# Shaping a nanobody against an EthD domain-containing protein

The target is an EthD domain-containing protein from Actinomycetes, and the binder is a nanobody, a single antibody domain whose framework carries the loops CDR1, CDR2 and CDR3.

Target sequence, which may be one domain of the protein: MTNAIMVVKTNPVGGREDEFNAWYSGQHVPEILRVPGFVGARRYVALDQPVDDGGDAGFRYVAIYEIEGPVPDALAALGAAGIEPSPAMDERTSVAVYTTFPPKP

Starting nanobody: QVQLVESGGGLVQAGGSLRLSCAASGRTSSIFQMGWFRQAPGKERDIVAAISWSDGYTYYADSVKGRFTISRDNAKNTVYLQMNSLKPEDTAVYYCNAAYLSGGRGIFGGSWGQGTQVTVSS

Structure prediction before any mutation:
Amino acid sequence: MTNAIMVVKTNPVGGREDEFNAWYSGQHVPEILRVPGFVGARRYVALDQPVDDGGDAGFRYVAIYEIEGPVPDALAALGAAGIEPSPAMDERTSVAVYTTFPPKP
Amino acid sequence: QVQLVESGGGLVQAGGSLRLSCAASGRTSSIFQMGWFRQAPGKERDIVAAISWSDGYTYYADSVKGRFTISRDNAKNTVYLQMNSLKPEDTAVYYCNAAYLSGGRGIFGGSWGQGTQVTVSS
């Protein structure tokens, strides 16, 4: 059962959006799903322009990863996986992890 | 990169207490989780406790709940594990781990300390 999600917000480098999306969907998502604990993923795109949620500039793309098992194990494995980004991905990113509500005791 | 230095291990009798420390240095501003793992001889490395930087949530393995407490000192970039009511089964090398966002392009990174031995005698 999924007990947490990792929400990753990103932008492409200007002029490289097609390259970014091909890499993200075709390579990056599958690489993350091979990391123990990451069991699902879905990508979303802003309808018109990114919503400003109080951070820096808005983000056009969101990836939501589903996590099963202890979150610290999954995050440690992710850190050890050596996954490299594409040069087509802009350097600003946002990462947050959320657990089920209400929180498990 | 983030470097981690553990300290505080040693030999203690069952029922005793120890406090482990893990000091982080380097690019610590991008850390989003720190935690403690342990490995007994012939066994896999297992999660003990972790603390999230984004929301402060703490996690404990069932085997240590109520006995161990993880905490942090933001000013020193240090995480502590207070271990009370120690049992021989807690004997292991304890490793500190930090998970962080490495580089500006969403590279996920992780660091491990070299480990500190905890031995609980009966």

The site on the target includes a helix running from about P72 to A80, the loop after it, with I83, E84, P85, M89, E91 and T93, and the nonpolar strand residues M6, V95 and V97. Numbering is sequential along each chain and follows no antibody scheme.

All structures and outcomes here come from computational prediction and scoring of the interface, not from measurement. Every replacement is in the nanobody, and each mutant is built on and compared with the working design, the best one up to that point.

## 1. What does F108L do in CDR3?

F108L is predicted to diminish binding. The phenylalanine rests against target M6, L78 and V95, a nonpolar patch spanning helix and strands. Leucine is also nonpolar but smaller, and may bridge that patch less well. The mutant cannot be placed reliably on the target, so its contacts are unknown. F108 stays.

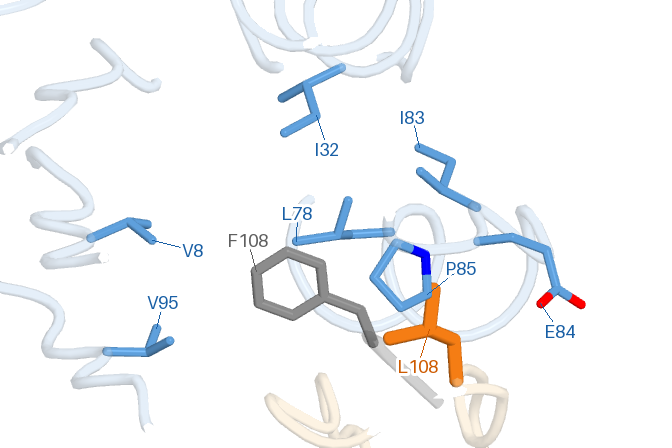
F108L is shown with target L78, I83, P85 and V95, the old side chain in gray, the new one in orange and the target residues in blue. These views use one predicted model apiece and draw its polar contacts as dashes; the text follows the consensus of the predictions, so the two can differ.

## 2. How does G109R, one step along CDR3, fare?

This mutant ranks better. Glycine only grazes target G79, whereas arginine forms a salt bridge with target E84 and a hydrogen bond to the backbone of target I83.

Elsewhere, the backbones of binder G104 and G106 gain hydrogen bonds to target T93, and target L75 trades contact with binder Q33 for contact with F108. The benefit may therefore reflect how the whole loop settles as well as the charge pair. G109R enters the working design.

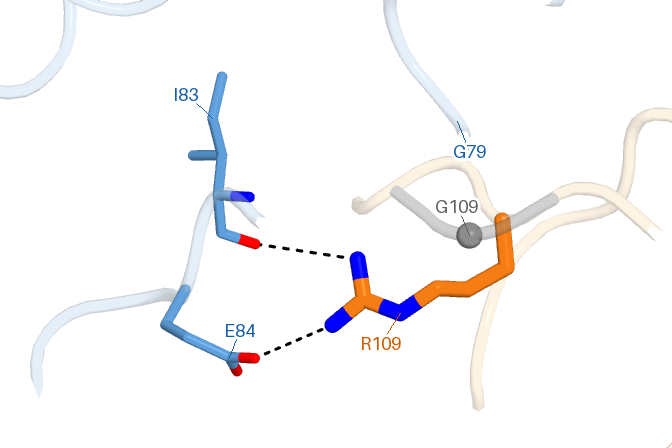
G109R is shown with target G79, I83 and E84.

## 3. What follows from G110D in CDR3?

G110D is expected to hurt badly. The glycine lies in light contact with target G79, and with aspartate no dependable complex emerges. A likely difficulty is that a carboxylate pressed against this alanine- and glycine-rich stretch of helix would shed water without finding a positive partner. The replacement is dropped.

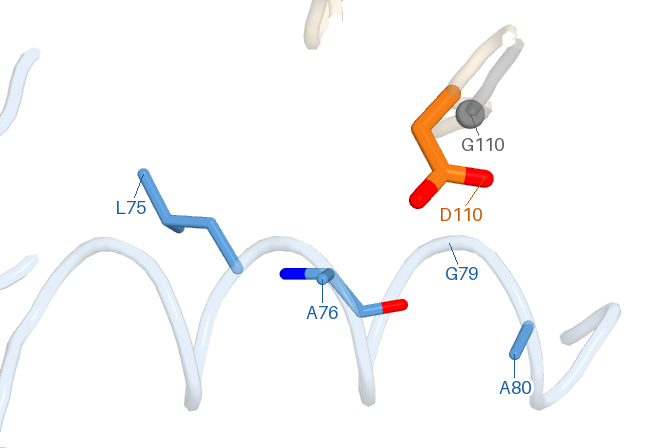
G110D appears beside target L75, A76, G79 and A80.

## 4. How does the isomer swap I107L compare?

It ranks worse and is set aside. In CDR3, isoleucine leans on target P85, while leucine meets target H28 instead. Binder G104 loses its backbone pairing with target T93, R105 its salt bridge with target E91, and R109 its hydrogen bond to target I83. Moving a single branch point appears enough to shift the surrounding loop.

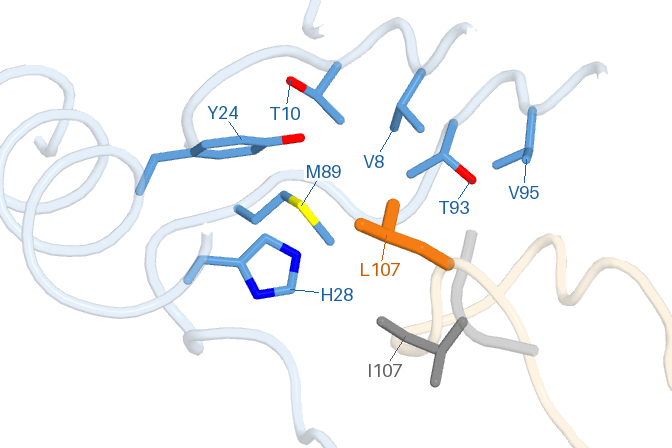
I107L is drawn with target Y24, H28, M89 and T93.

## 5. What is the effect of Y59S in CDR2?

Y59S is predicted to be harmful. Tyrosine covers target P70 and P72, but serine scarcely reaches P72. Binder G104 also loses its hydrogen bonding to target T93, and new packing by binder F32, Q33 and F37 does not make up the difference. Aromatic faces sit well against proline rings, which probably explains the preference. Y59 remains.

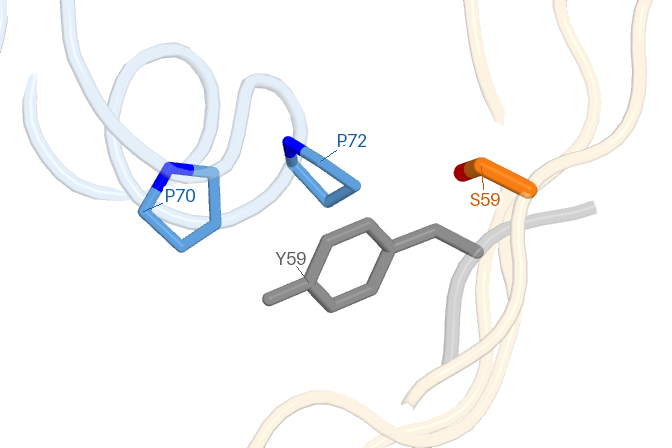
Y59S is shown with target P70 and P72.

## 6. What happens with G106L+R109I in CDR3?

The pair ranks far worse and is discarded. In the working design, the G106 backbone hydrogen-bonds to target T93, and R109 engages target I83 and E84. The mutant has no trustworthy placement to compare. Leucine might crowd a turn that needs glycine, and isoleucine cannot form a salt bridge, but this mutant does not separate the two effects.

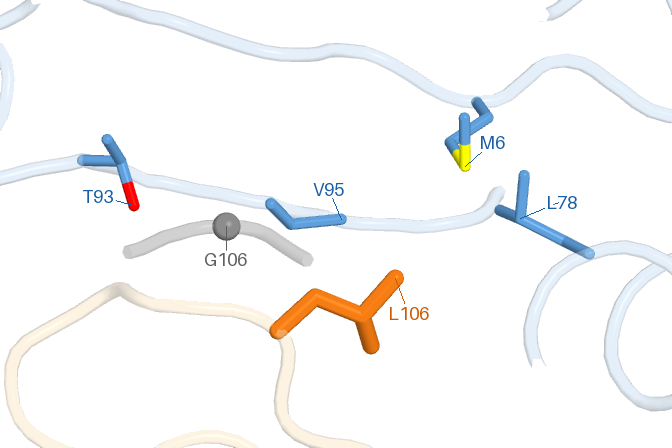
G106L is drawn with target M6, L78, T93 and V95.

## 7. Where does R109A rank?

It ranks worse, so arginine stays. Alanine's methyl group can supply neither the salt bridge with target E84 nor the hydrogen bond to target I83. Their loss is a plausible cause at this stage, as is the loss of bulk in CDR3, though the modelled complex is too uncertain to decide.

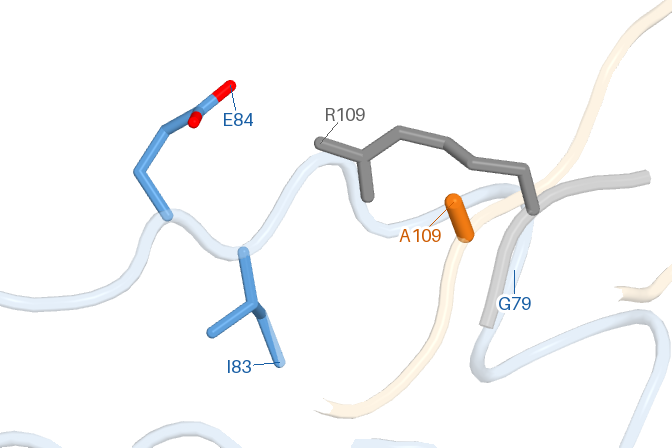
R109A appears with target G79, I83 and E84.

## 8. What does A99W do near the start of CDR3?

A99W is predicted to diminish binding sharply and is not kept. Alanine just brushes target L75, and the tryptophan mutant finds no convincing position on the target. Any gap between this position and the helix is probably too small for a rigid double ring.

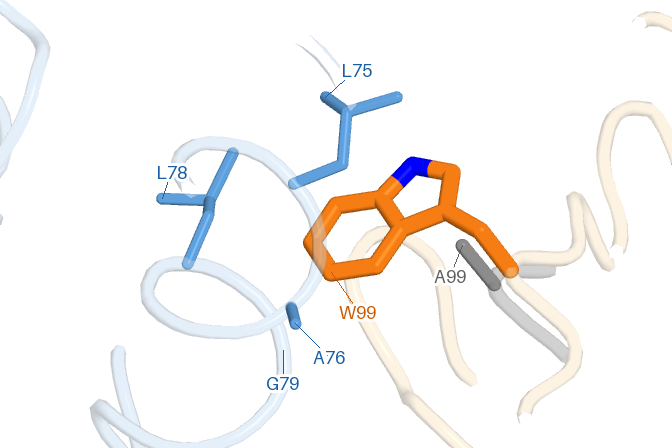
A99W, laid onto the earlier design's pose, is shown with target L75, A76, L78 and G79.

## 9. How does A99V+G110S fare in CDR3?

Together they are predicted to boost binding greatly. Where alanine had only a glancing contact, valine nestles against target L75 and A76. Serine, replacing a similarly detached glycine, hydrogen-bonds to the backbone of target A76, pairs backbone to backbone with target G79, and fits against G79 and A80.

Binder Q33 also gains a hydrogen bond to the backbone of target P72, although L101 leaves target V95 and R105 loses its salt bridge with target E91. Modest, uncharged side chains seem to suit this helix face as tryptophan and aspartate did not. Neither replacement can take the credit alone, and both join the working design.

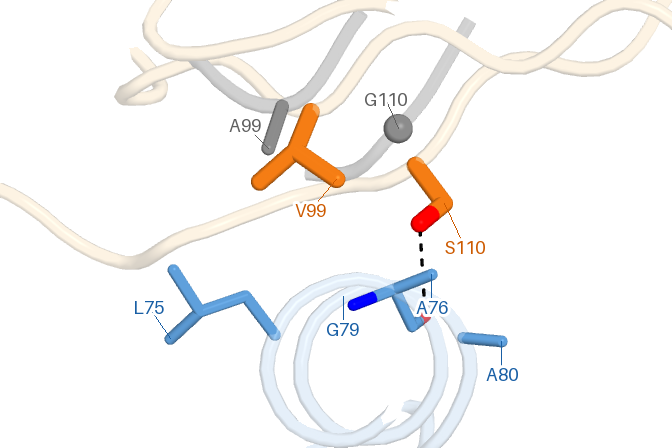
A99V+G110S is shown with target L75, A76, G79 and A80.

## 10. What comes of R109G+S110G, which restores two starting glycines?

The mutant ranks far worse, and the working design stands. Position 109 gives up target I83 and E84, and position 110 retains only its backbone hydrogen bond with target G79. Binder R105 also loses its hold on target M89 and its backbone pairing with target E91. Adjacent glycines may leave CDR3 too flexible. V99 is still present, so it cannot sustain the previous gain unaided.

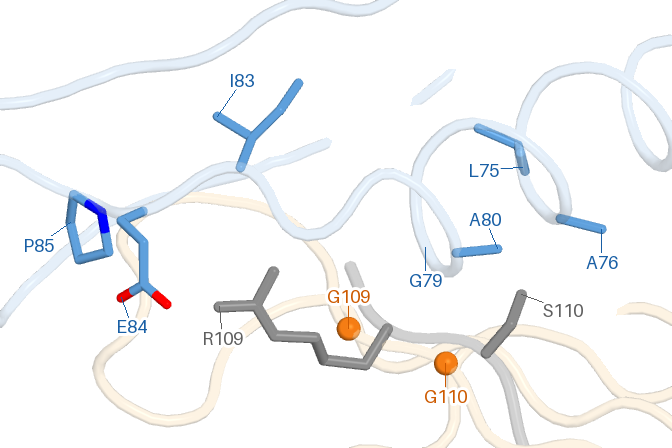
R109G+S110G is drawn with target A76, G79, A80, I83 and E84.

## 11. What is the effect of F32L in CDR1?

F32L is predicted to be harmless, with no advantage either. Phenylalanine touches target L75 and V97, while leucine makes no lasting contact. That packing apparently contributes little, which shows that a residue can lie in the interface without carrying it. The working design keeps F32.

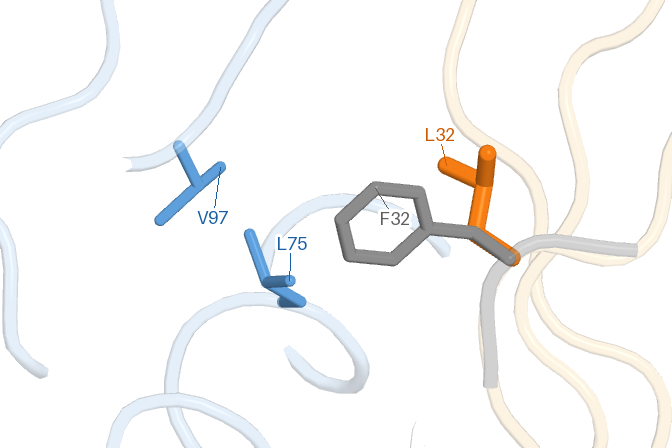
F32L appears beside target L75 and V97.

## 12. How does Y59W+I107W compare?

It ranks about the same and is not adopted. In CDR2, W59 covers target P70 and P72 as tyrosine did, consistent with a preference for an aromatic face. In CDR3, W107 lies on target L78 in place of P85. Binder R105 gains target P87 but loses its backbone pairing with target E91, and F108 loses target L75. The replacements may each be neutral, or they may offset one another.

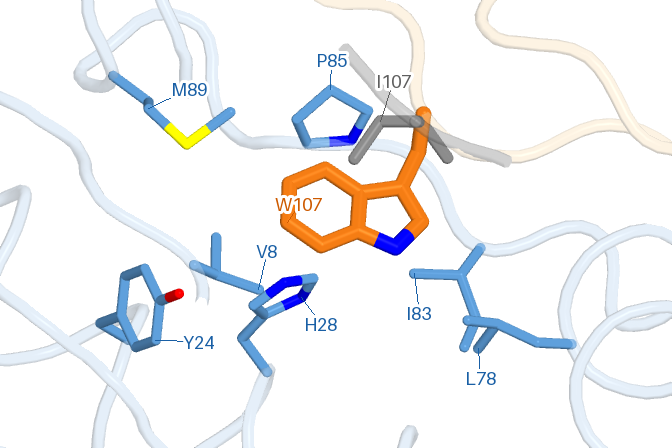
I107W is shown with target H28, L78, I83 and P85.

## 13. What does R109I do by itself?

The ranking is essentially unchanged, and R109 stays. Isoleucine forfeits the bonds to target I83 and E84 and merely skims target G79, so the contacts do not explain the tie.

Perhaps V99 and S110, absent when R109A was tried, now secure the loop, or perhaps isoleucine's bulk does something alanine's cannot. The result casts suspicion on G106L in mutant 6, though that mutant came from an earlier working design.

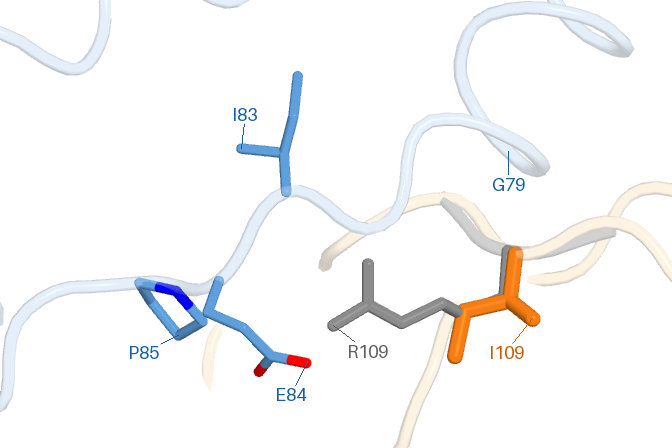
R109I is drawn with target G79, I83, E84 and P85.

## 14. What follows from A50Y in CDR2?

A50Y is expected to hurt severely and is dropped. Both alanine and tyrosine contact target P72, but farther away binder R105 loses its backbone pairing with target E91, and S110 slips off target A80. A large ring in a space suited to a methyl group may nudge the whole nanobody out of position.

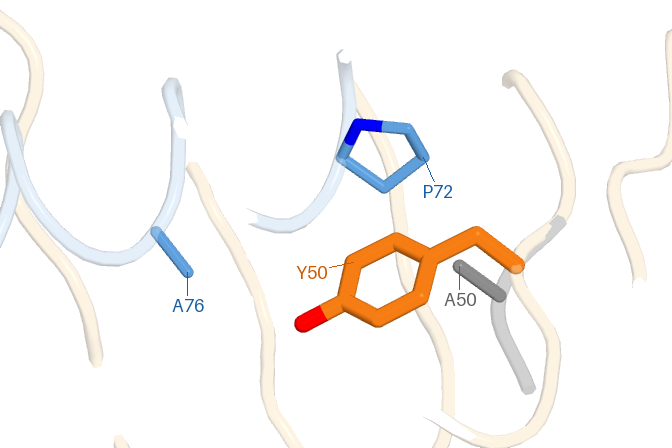
A50Y appears with target P72 and A76.

## 15. Where does A50W+F108I rank?

It ranks far worse, and neither replacement is kept. A50 in CDR2 sits against target P72, and F108 in CDR3 against target M6, L75, L78 and V95. No reliable arrangement is predicted for the mutant. Either change could be responsible, since added bulk at 50 and a smaller aliphatic side chain at 108 have each ranked worse before.

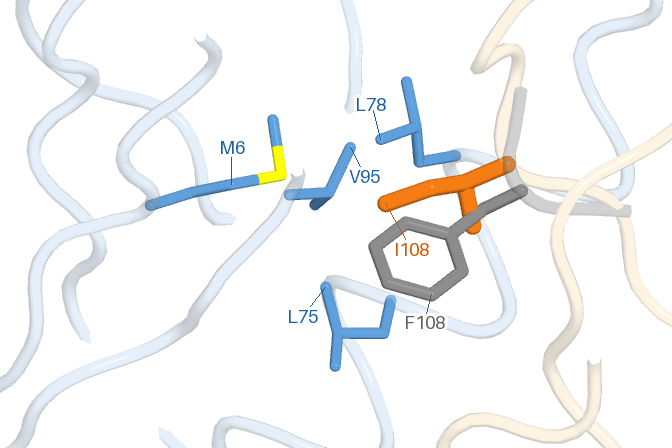
F108I is shown with target M6, L75, L78 and V95.

## 16. How does R105Y fare in CDR3?

R105Y is expected to help. Arginine, by now without its salt bridge, lies along target P85, M89 and E91. Tyrosine keeps that packing and the backbone pairing with E91. It gives up a hydrogen bond to the backbone of target M89, but adds contact with target D90 and a hydrogen bond from its own backbone to target T93. Binder F108 also reaches target V97.

A flat, stiff ring may fit this target loop better than a flexible charged chain. R105Y joins the working design.

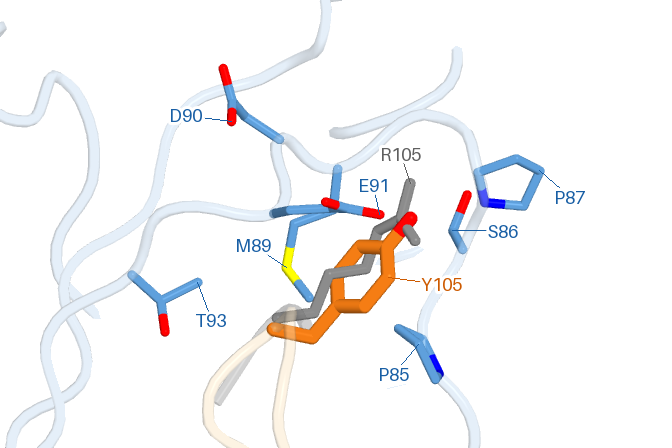
R105Y is drawn with target P85, M89, D90, E91 and T93.

## 17. What is the effect of S110T in CDR3?

S110T is predicted to diminish binding, so serine remains. Threonine preserves the hydrogen bonds to target A76 and G79 and even adds packing against A76. However, binder Y105 loses its backbone pairing with target E91, F108 leaves target V97, and framework I47 shifts from target P72 to P70. The extra methyl group may act as a wedge, gaining a local contact at the expense of the wider fit.

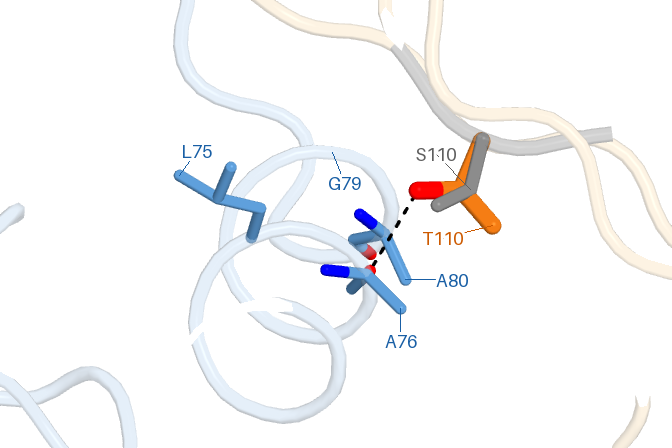
S110T appears beside target L75, A76, G79 and A80.

## 18. What happens with Q33Y+I107R?

This pair is predicted to be very harmful and is discarded. In CDR1, tyrosine adds contact with target V71 but loses glutamine's hydrogen bond to the backbone of target P72. In CDR3, arginine keeps target P85 and gains a salt bridge with target E84. Meanwhile binder F37 and V99 lose target A76, and Y105 loses target M89. The new contacts seem not to repay the disturbed fit, though the blame cannot be assigned to either replacement.

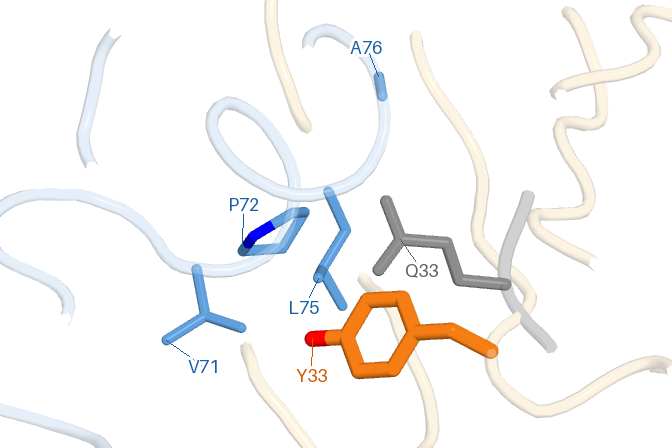
Q33Y is shown with target V71, P72, L75 and A76.

## The final design and what the target wants

The best design overall is A99V+R105Y+G109R+G110S, which ranks far better than the start and has a confidently predicted interface.

Final sequence: QVQLVESGGGLVQAGGSLRLSCAASGRTSSIFQMGWFRQAPGKERDIVAAISWSDGYTYYADSVKGRFTISRDNAKNTVYLQMNSLKPEDTAVYYCNAVYLSGGYGIFRSSWGQGTQVTVSS

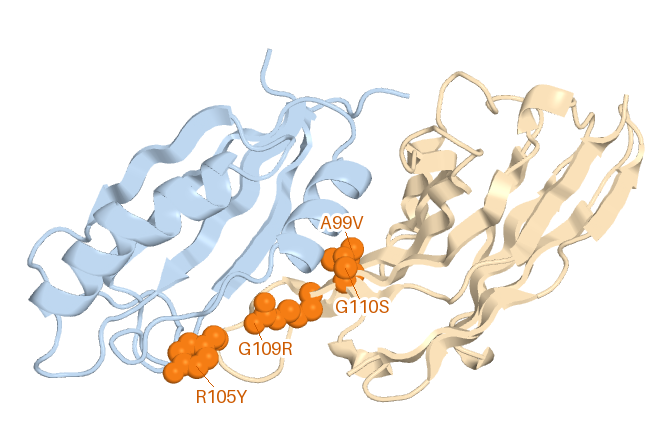
The whole final complex is shown with the target in pale blue, the binder in pale orange and the side chains that differ from the start as orange spheres.

The predictions favor a CDR3 that fits closely against the target helix. Valine at binder position 99 and serine at 110, introduced together, provide compact packing and hydrogen bonds to the helix backbone. Aromatic rings are favored at 108, on the nonpolar patch around target M6, L78 and V95, and at 105, along the target loop from P85 to E91. Isoleucine at 107 suits target P85. Arginine at 109 pairs with target E84, although isoleucine does about as well once V99 and S110 are present.

Around target P72, the predictions favor a small residue at binder position 50 and an aromatic one at 59. Binder Q33 supplies a hydrogen bond there, and framework F37 and I47, never varied, rest on the helix. The ring of binder F32 appears dispensable.

The changes to avoid are large rings at binder positions 50 and 99, aspartate or threonine at 110, leucine at 107 or 108, serine at 59, and alanine at 109 or glycines at both 109 and 110. G106 and Q33 are safest left alone, though that evidence comes only from paired replacements. Across this site, an added contact is expected to help mainly when the rest of the interface can stay seated.